# A nanobody against a plasmid stabilization protein

A phenylalanine, one helical turn from a pair of isoleucines and next to a glutamate, marks this site on a plasmid stabilization protein from unclassified Ignavibacteria.

Target sequence: MKITILQPAQLEIIEAFEYYEYSTKGLGFQFLNEIDHSINLIKNFSDLWTKLNPKSKIRKCVVKKFPYCIYYSSGTHILTIIAVAHFHREPMYWKERIS

Starting nanobody: QVQLVETGGGLVQPGGSLRLSCTASGFFIRLYDSRWVRQAPGKGLEWLSGIRAFGDTGTYADSVKGRFTISRDNAKNTLYLQMNSLQPDDTAVYFCAALLFELFRDEENDEENEYWGQGTQVTVSS

Folding the sequences together gives this model.
Amino acid sequence: MKITILQPAQLEIIEAFEYYEYSTKGLGFQFLNEIDHSINLIKNFSDLWTKLNPKSKIRKCVVKKFPYCIYYSSGTHILTIIAVAHFHREPMYWKERIS
Amino acid sequence: QVQLVETGGGLVQPGGSLRLSCTASGFFIRLYDSRWVRQAPGKGLEWLSGIRAFGDTGTYADSVKGRFTISRDNAKNTLYLQMNSLQPDDTAVYFCAALLFELFRDEENDEENEYWGQGTQVTVSS
Repeated sequence: MKITILQPAQLEIIEAFEYYEYSTKGLGFQFLNEIDHSINLIKNFSDLWTKLNPKSKIRKCVVKKFPYCIYYSSGTHILTIIAVAHFHREPMYWKERIS
Repeated sequence: QVQLVETGGGLVQPGGSLRLSCTASGFFIRLYDSRWVRQAPGKGLEWLSGIRAFGDTGTYADSVKGRFTISRDNAKNTLYLQMNSLQPDDTAVYFCAALLFELFRDEENDEENEYWGQGTQVTVSS
């Protein structure tokens, strides 16, 4: 399964890393480890996570230990990470990334 | 699309210095393990230096340690190699390469997670 992280989602990962690592040395790397764990779960069990609505192909995975969700979609042989969003972001703020 | 572009190569006298740049497009270099590699005429690829994704510390091959310095400017999405005390045997084509951080790589398609520039020529000659 190929993993593609959209550029805006890459930036969100970088910004979260910088925030946590600046706060406490090593915490940014703990965040990266939980992102990796979530991506591995998504790779192996892509249909287990809740769809945003019954007609959407977009799913949400809650990241352990950090107040973040991963929004993703699965295609043929490709997993697309659309957003890595703090819980307090506005719903669907990332919708323009997939048009 | 996805691209790495090396610049800064050229002709320099022995003992001189050059600074190579490698600018990434289509991805954020902060997410990638970055490295410099060279190929001297008639020889294979030689790894020179690397800097880990999210890391700030460079590592170096013994052949260049103390003379070369790798750095990364995340805001400019650019990797640098400062080369000092250049000698004729440093003459080579210099490439930058980027590999997606190991925690995110797809083990089935590792070559799709790695990008290379086209190289820049460095010639050290009197």

All structures and binding changes here are computed predictions, with no measurement to confirm them. Numbering runs sequentially along each chain and follows no antibody scheme. Swaps are always in the binder, and each variant is built on and compared with the reference, the best design so far.

## Aromatic contacts of CDR1 and CDR2

F28M/E108F replaces Phe28, which lies against target Gln7, Gln10, Leu11 and Ile14, and Glu108, which hydrogen-bonds to the backbone of target Met1. Predicted binding is down against the reference. No reliable pose emerges, and either the lost ring or the lost bond could be responsible.

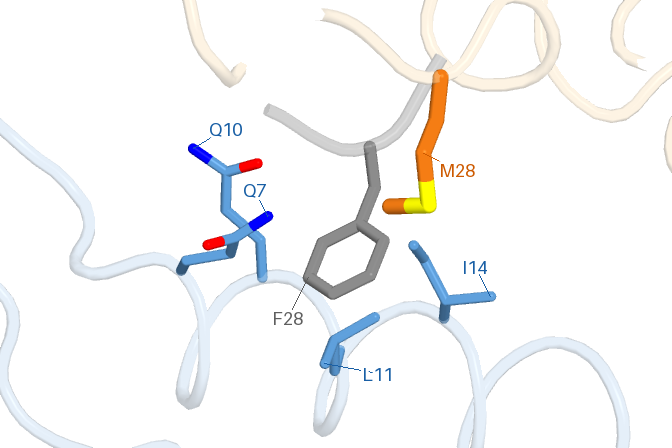
F28M beside target Gln7, Gln10, Leu11 and Ile14, with the old side chain gray, the new one orange and target residues blue. Each close-up shows one of several predicted models, with close polar atoms joined by dashes; the text follows the consensus of the predictions, so the two can differ.

F27H/F54L changes Phe27, which grazes target Gln7 and Gln10, and Phe54, seated among target Ile14, Phe17, Phe29 and Leu32. Its modelled binding underperforms the reference. Its placement is uncertain, but leucine may be too small for that hydrophobic patch.

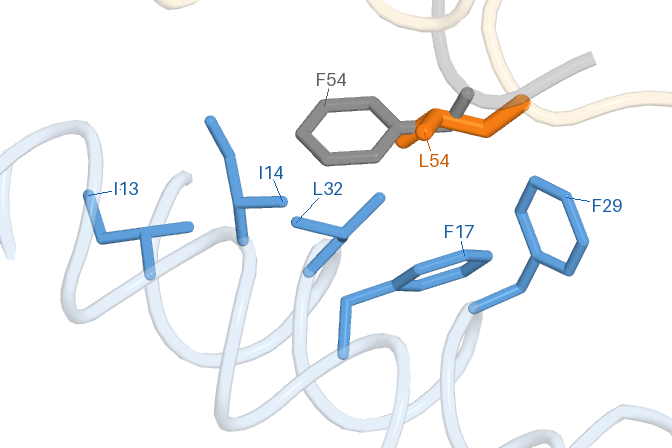
F54L among target Ile13, Ile14, Phe17, Phe29 and Leu32.

## Around target Ile14 and Glu18

R30I/L31I alters two neighbors of target Ile14: Arg30, which also forms a salt bridge with target Glu18, and Leu31, which also meets target Gln10. The computed call is favorable, and this becomes the reference. Ile31 keeps the same partners, while Ile30 keeps only target Ile14. Nonpolar contact may offset the lost bridge, though neither swap is isolated.

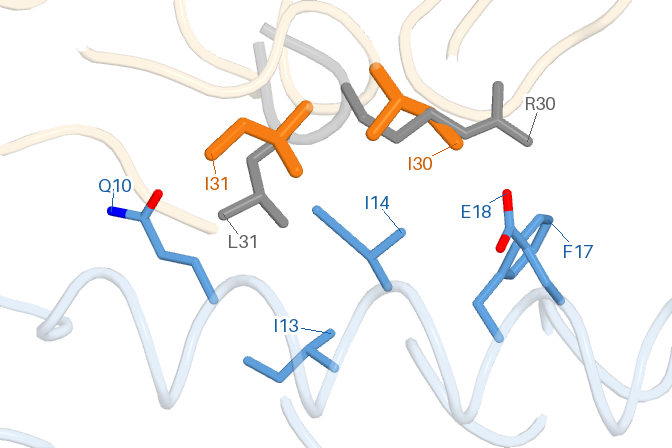
R30I/L31I near target Gln10, Ile14 and Glu18.

I31L/L103P restores leucine beside target Gln10 and Ile14 and replaces Leu103, which rests on target Asp36. The binder is predicted to be better able to bind, and both swaps carry forward. Each position keeps its partners, and binder Phe28 leaves target Gln7. The contacts do not explain the gain, though proline may steady CDR3.

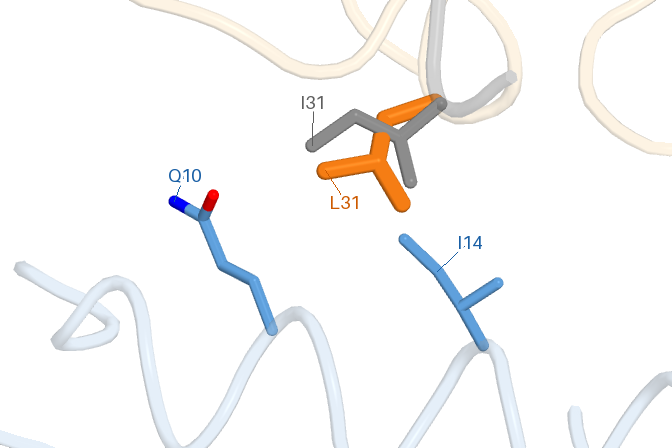
I31L beside target Gln10 and Ile14.

I30R/S34M/E111D changes Ile30, on target Ile14, along with Ser34 and Glu111, which have no lasting target contact. Expected binding is down. Arg30 regains the bridge to target Glu18 and the binder's phenylalanines add contacts, but hydrogen bonds to target Gln7 and Met1 disappear, perhaps outweighing those gains.

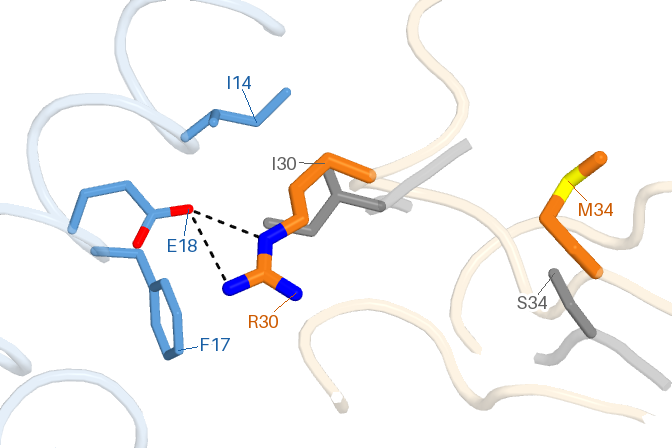
I30R/S34M with target Ile14, Phe17 and Glu18.

I30R/E111D makes the same changes at the target Ile14 contact and the unengaged Glu111, leaving Ser34 alone. It too is predicted to underperform the reference, so the decline does not require S34M. The bridge to target Glu18 forms and both hydrogen bonds survive, leaving no clear cause in the contacts.

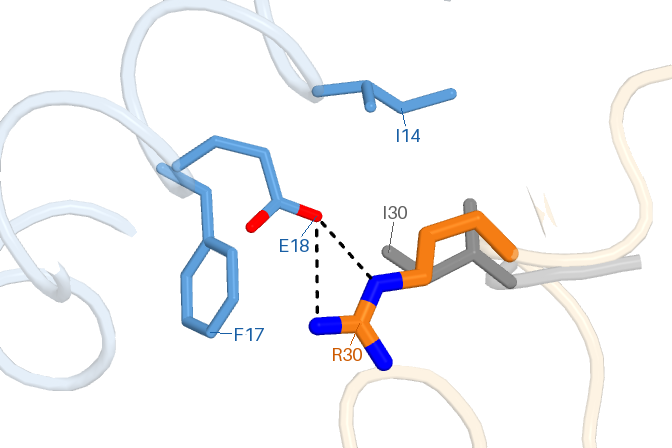
I30R near target Ile14, Phe17 and Glu18.

## The hydrophobic face and the target's N-terminus

L31I/E108D reshapes Leu31, against target Gln10 and Ile14, and shortens Glu108, bonded to target Met1. The computed call is strongly unfavorable, with no dependable pose. An earlier reference tolerates Ile31, so aspartate's shorter reach or the combination is the likelier cause.

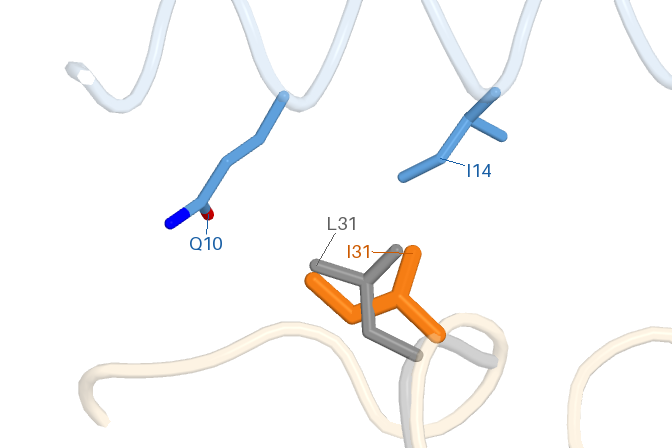
L31I laid onto the reference pose, by target Gln10 and Ile14.

L31D/F54S puts polar residues in place of Leu31, on target Gln10 and Ile14, and Phe54, on target Phe17, Phe29 and Leu32. The binder is expected to be far less able to bind. It cannot be placed with confidence, plausibly because neither new side chain suits such a greasy surface.

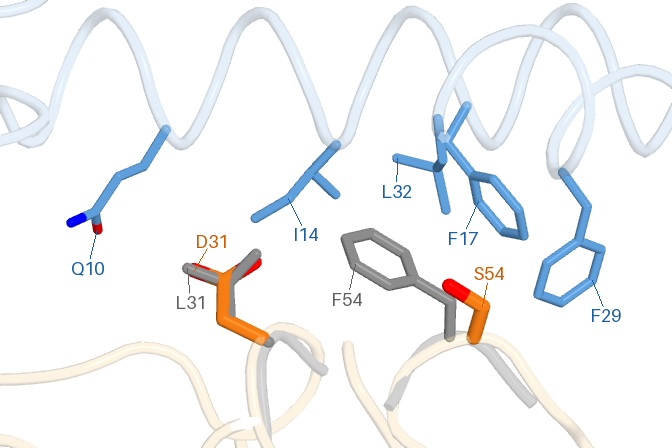
L31D/F54S laid onto the reference pose, with target Gln10, Ile14, Phe17, Phe29 and Leu32.

I30W/F104V enlarges Ile30, on target Ile14, and shrinks Phe104, which covers target Ile5, Ile13 and Ile39. Predicted binding is sharply down. With no trustworthy pose, crowding by tryptophan and a gap left by valine both remain possible.

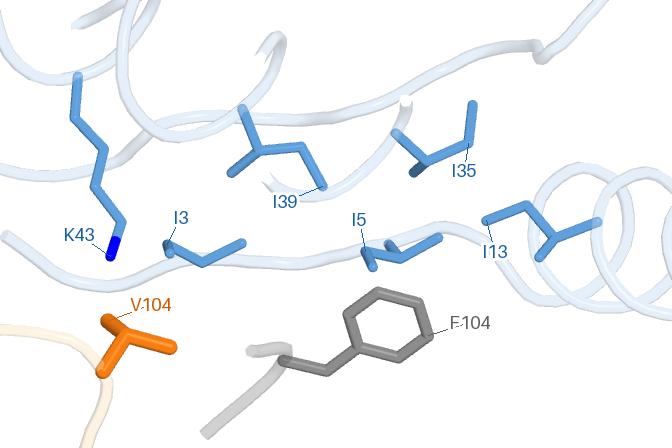
F104V laid onto the reference pose, near target Ile5, Ile13, Ile35 and Ile39.

## The polar rim

G26D/F28I/E112Q changes Gly26, whose backbone bonds to target Gln7, Phe28, on target Gln10, Leu11 and Ile14, and Glu112, which skims target Lys2. Modelled binding falls far short of the reference. Ile28 keeps the ring's partners and adds target Gln7, and Gln112 stays peripheral, but Asp26 loses the hydrogen bond. That loss or the smaller surface of isoleucine may be the cost.

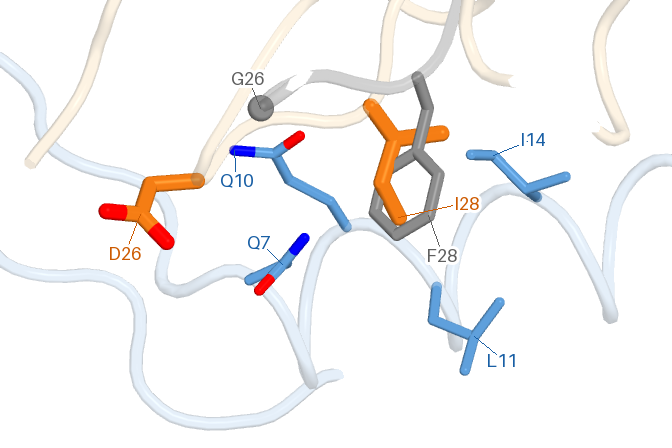
G26D/F28I by target Gln7, Gln10, Leu11 and Ile14.

F28N/E107D replaces the same Phe28 ring and shortens Glu107, which forms a salt bridge with target Lys43. The prediction is strongly unfavorable. Asn28 reaches only target Ile14, and Asp107 merely brushes target Lys43. A small polar amide probably covers this helix poorly.

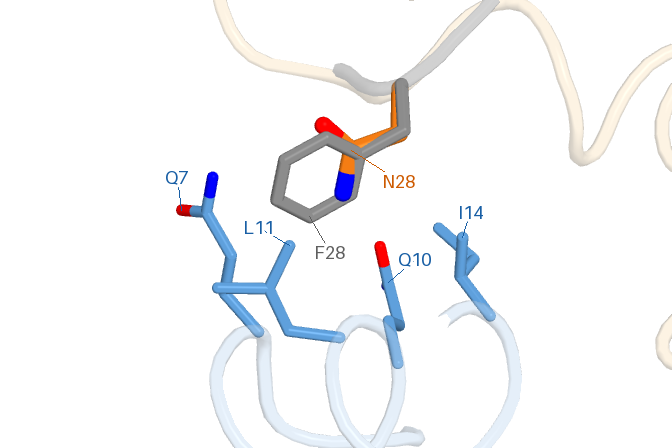
F28N by target Gln7, Gln10, Leu11 and Ile14.

I30R/E107L/E111D changes Ile30, on target Ile14, Glu107, paired with target Lys43, and the unengaged Glu111. The binder is predicted to bind better, and this becomes the reference. The pose shifts: Arg30 pairs with target Glu18, Phe28 regains target Gln7 and a backbone bond to target Gln10, and Leu31 reaches target Ile13. Binder Gly26 loses its bond, and Phe104 leaves target Ile5 and Ile13.

Only E107L separates this variant from I30R/E111D, so it makes the difference in this background. Leu107 has no lasting target contact, which suggests an indirect effect, perhaps letting the binder settle differently.

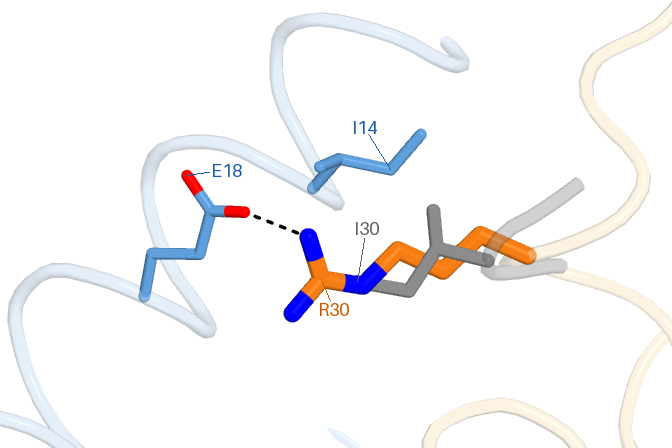
I30R with target Ile14 and Glu18.

## CDR1 and CDR3 across the two helices

F28N/R30L/P103L replaces Phe28, along target Gln7, Gln10, Leu11 and Ile14, Arg30, paired with target Glu18, and Pro103, against target Asn33 and Asp36. Computed binding is far down. No credible pose is found, possibly because contacts with both helices are disturbed together.

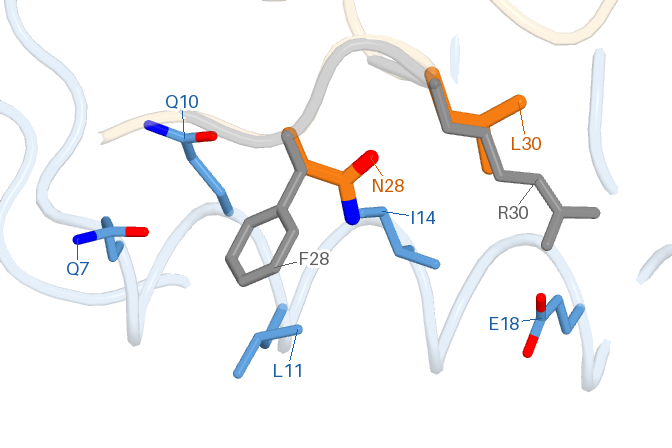
F28N/R30L laid onto the reference pose, with target Gln7, Gln10, Leu11, Ile14 and Glu18.

F28N/P103L changes the same ring and proline contacts but retains Arg30. It is predicted to underperform the reference by a wide margin. The pose is again unresolved, so keeping arginine does not appear to make up for these swaps.

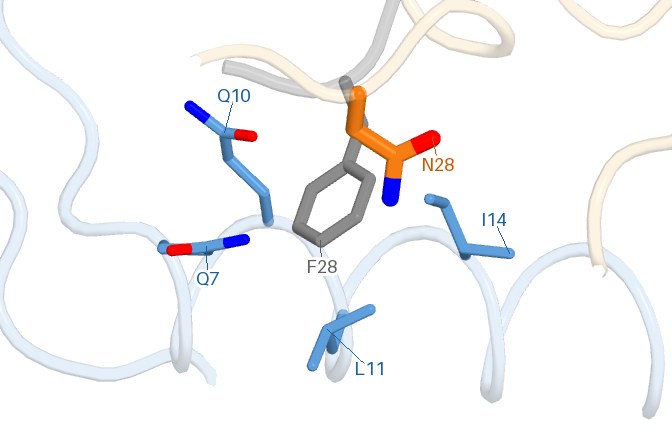
F28N with target Gln7, Gln10, Leu11 and Ile14.

F28Y/R30I/E102K adds a hydroxyl to the ring beside target Leu11, removes the partner of target Glu18, and reverses the charge of Glu102, near the likewise negative target Asp36. The computed call is strongly unfavorable. In a shifted pose, Tyr28 and Ile30 touch only target Ile14, and Lys102 finds no steady partner. The hydroxyl may dislodge the ring, but the swaps are not separated.

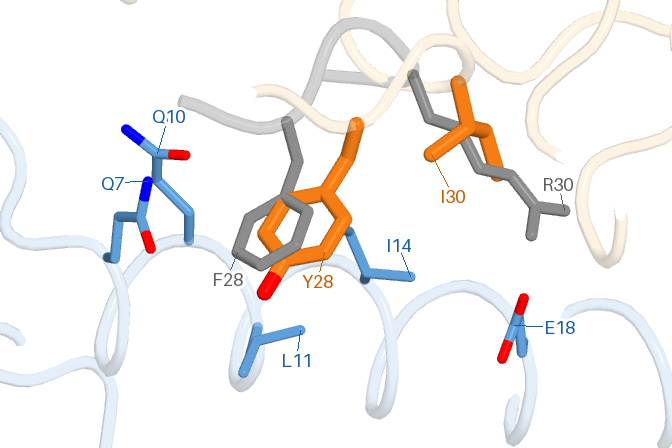
F28Y/R30I near target Gln7, Gln10, Leu11, Ile14 and Glu18.

R30K/F101Y changes Arg30, paired with target Glu18, and Phe101, against target Leu32, Ile35 and Asp36. The binder is expected to be about as able to bind, and the reference stays. Lys30 keeps the salt bridge and touches target Ile14. Tyr101 meets target Phe29 and Leu32 and hydrogen-bonds to target Asn33, while binder Glu102 no longer lies near target Asp36. Conserving both charge and ring probably accounts for the even result.

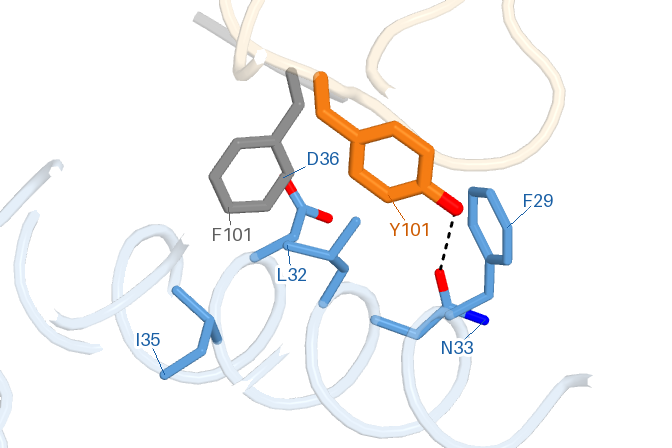
F101Y among target Phe29, Leu32, Asn33, Ile35 and Asp36.

R30L/P103L puts leucines in place of Arg30, at target Glu18, and Pro103, at target Asn33 and Asp36. Predicted binding is steeply down. The pose moves, leaving Leu30 on target Ile14 and Leu103 on target Asp36. Binder Phe104 gains contacts, but Leu31, Leu100 and Phe101 lose target Ile13, Ile5 and Ile35, respectively. The bridge and the proline may together hold the reference pose.

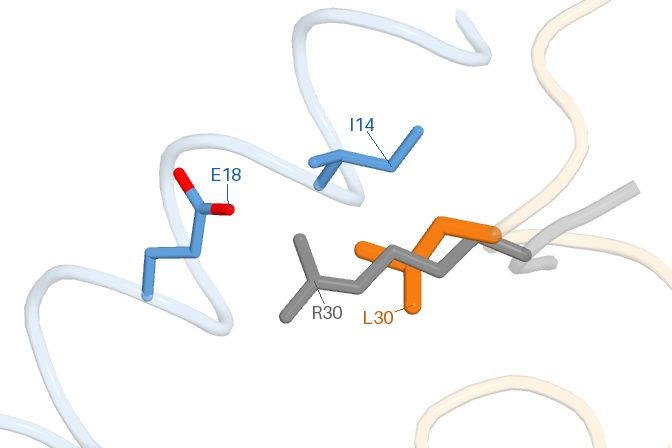
R30L beside target Ile14 and Glu18.

R30L/P103G removes the same salt bridge and swaps the proline at target Asn33 and Asp36 for glycine. Modelled binding greatly underperforms the reference. No convincing pose results, and a looser CDR3 may compound the lost charge pair.

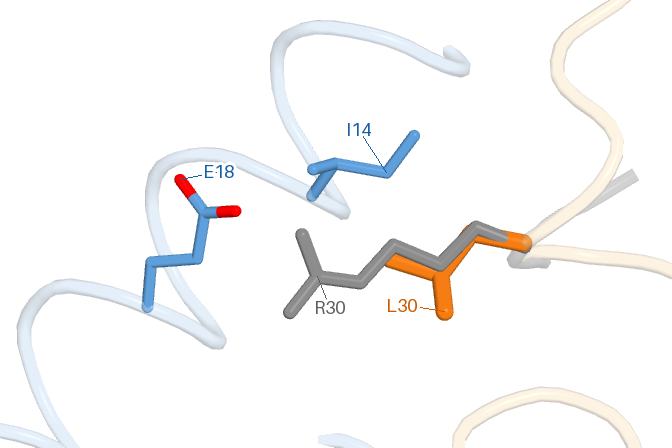
R30L with target Ile14 and Glu18.

## The whole interface

The best design comes from the I30R/E107L/E111D variant. Binder positions 30 and 31 are back to their original residues, so its net change from the start is L103P/E107L/E111D. It is predicted to bind far better than the start, with a confidently modelled interface.

Final sequence: QVQLVETGGGLVQPGGSLRLSCTASGFFIRLYDSRWVRQAPGKGLEWLSGIRAFGDTGTYADSVKGRFTISRDNAKNTLYLQMNSLQPDDTAVYFCAALLFEPFRDLENDDENEYWGQGTQVTVSS

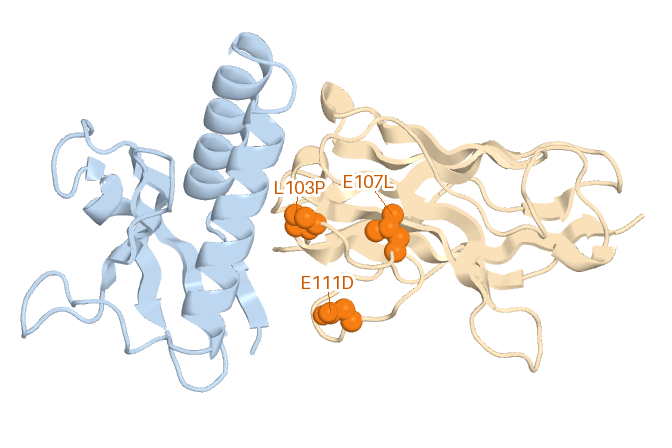
The final complex, with the target pale blue, the binder pale orange and the side chains changed by L103P/E107L/E111D as orange spheres.

The predictions favor a binder that covers both target helices with hydrophobic side chains. Phe28 lies along target Gln7, Gln10, Leu11 and Ile14, Leu31 meets target Ile13, and Phe54 fills the patch around target Phe17. In CDR3, Leu100 covers target Ile5, an aromatic ring at 101 meets target Leu32, and proline at 103 sits against target Asn33 and Asp36.

In this pose, the predictions favor arginine or lysine at binder position 30, opposite target Glu18, although isoleucine serves in the earlier one. With Arg30 and Asp111 present, they prefer leucine to glutamate at 107, even at the price of a salt bridge.

They disfavor variants that replace binder Phe28, shrink Phe54 or Phe104, put a charge at 26 or 31, alter Glu108 or give up Pro103. Each of those swaps comes with others, so its individual cost remains an inference.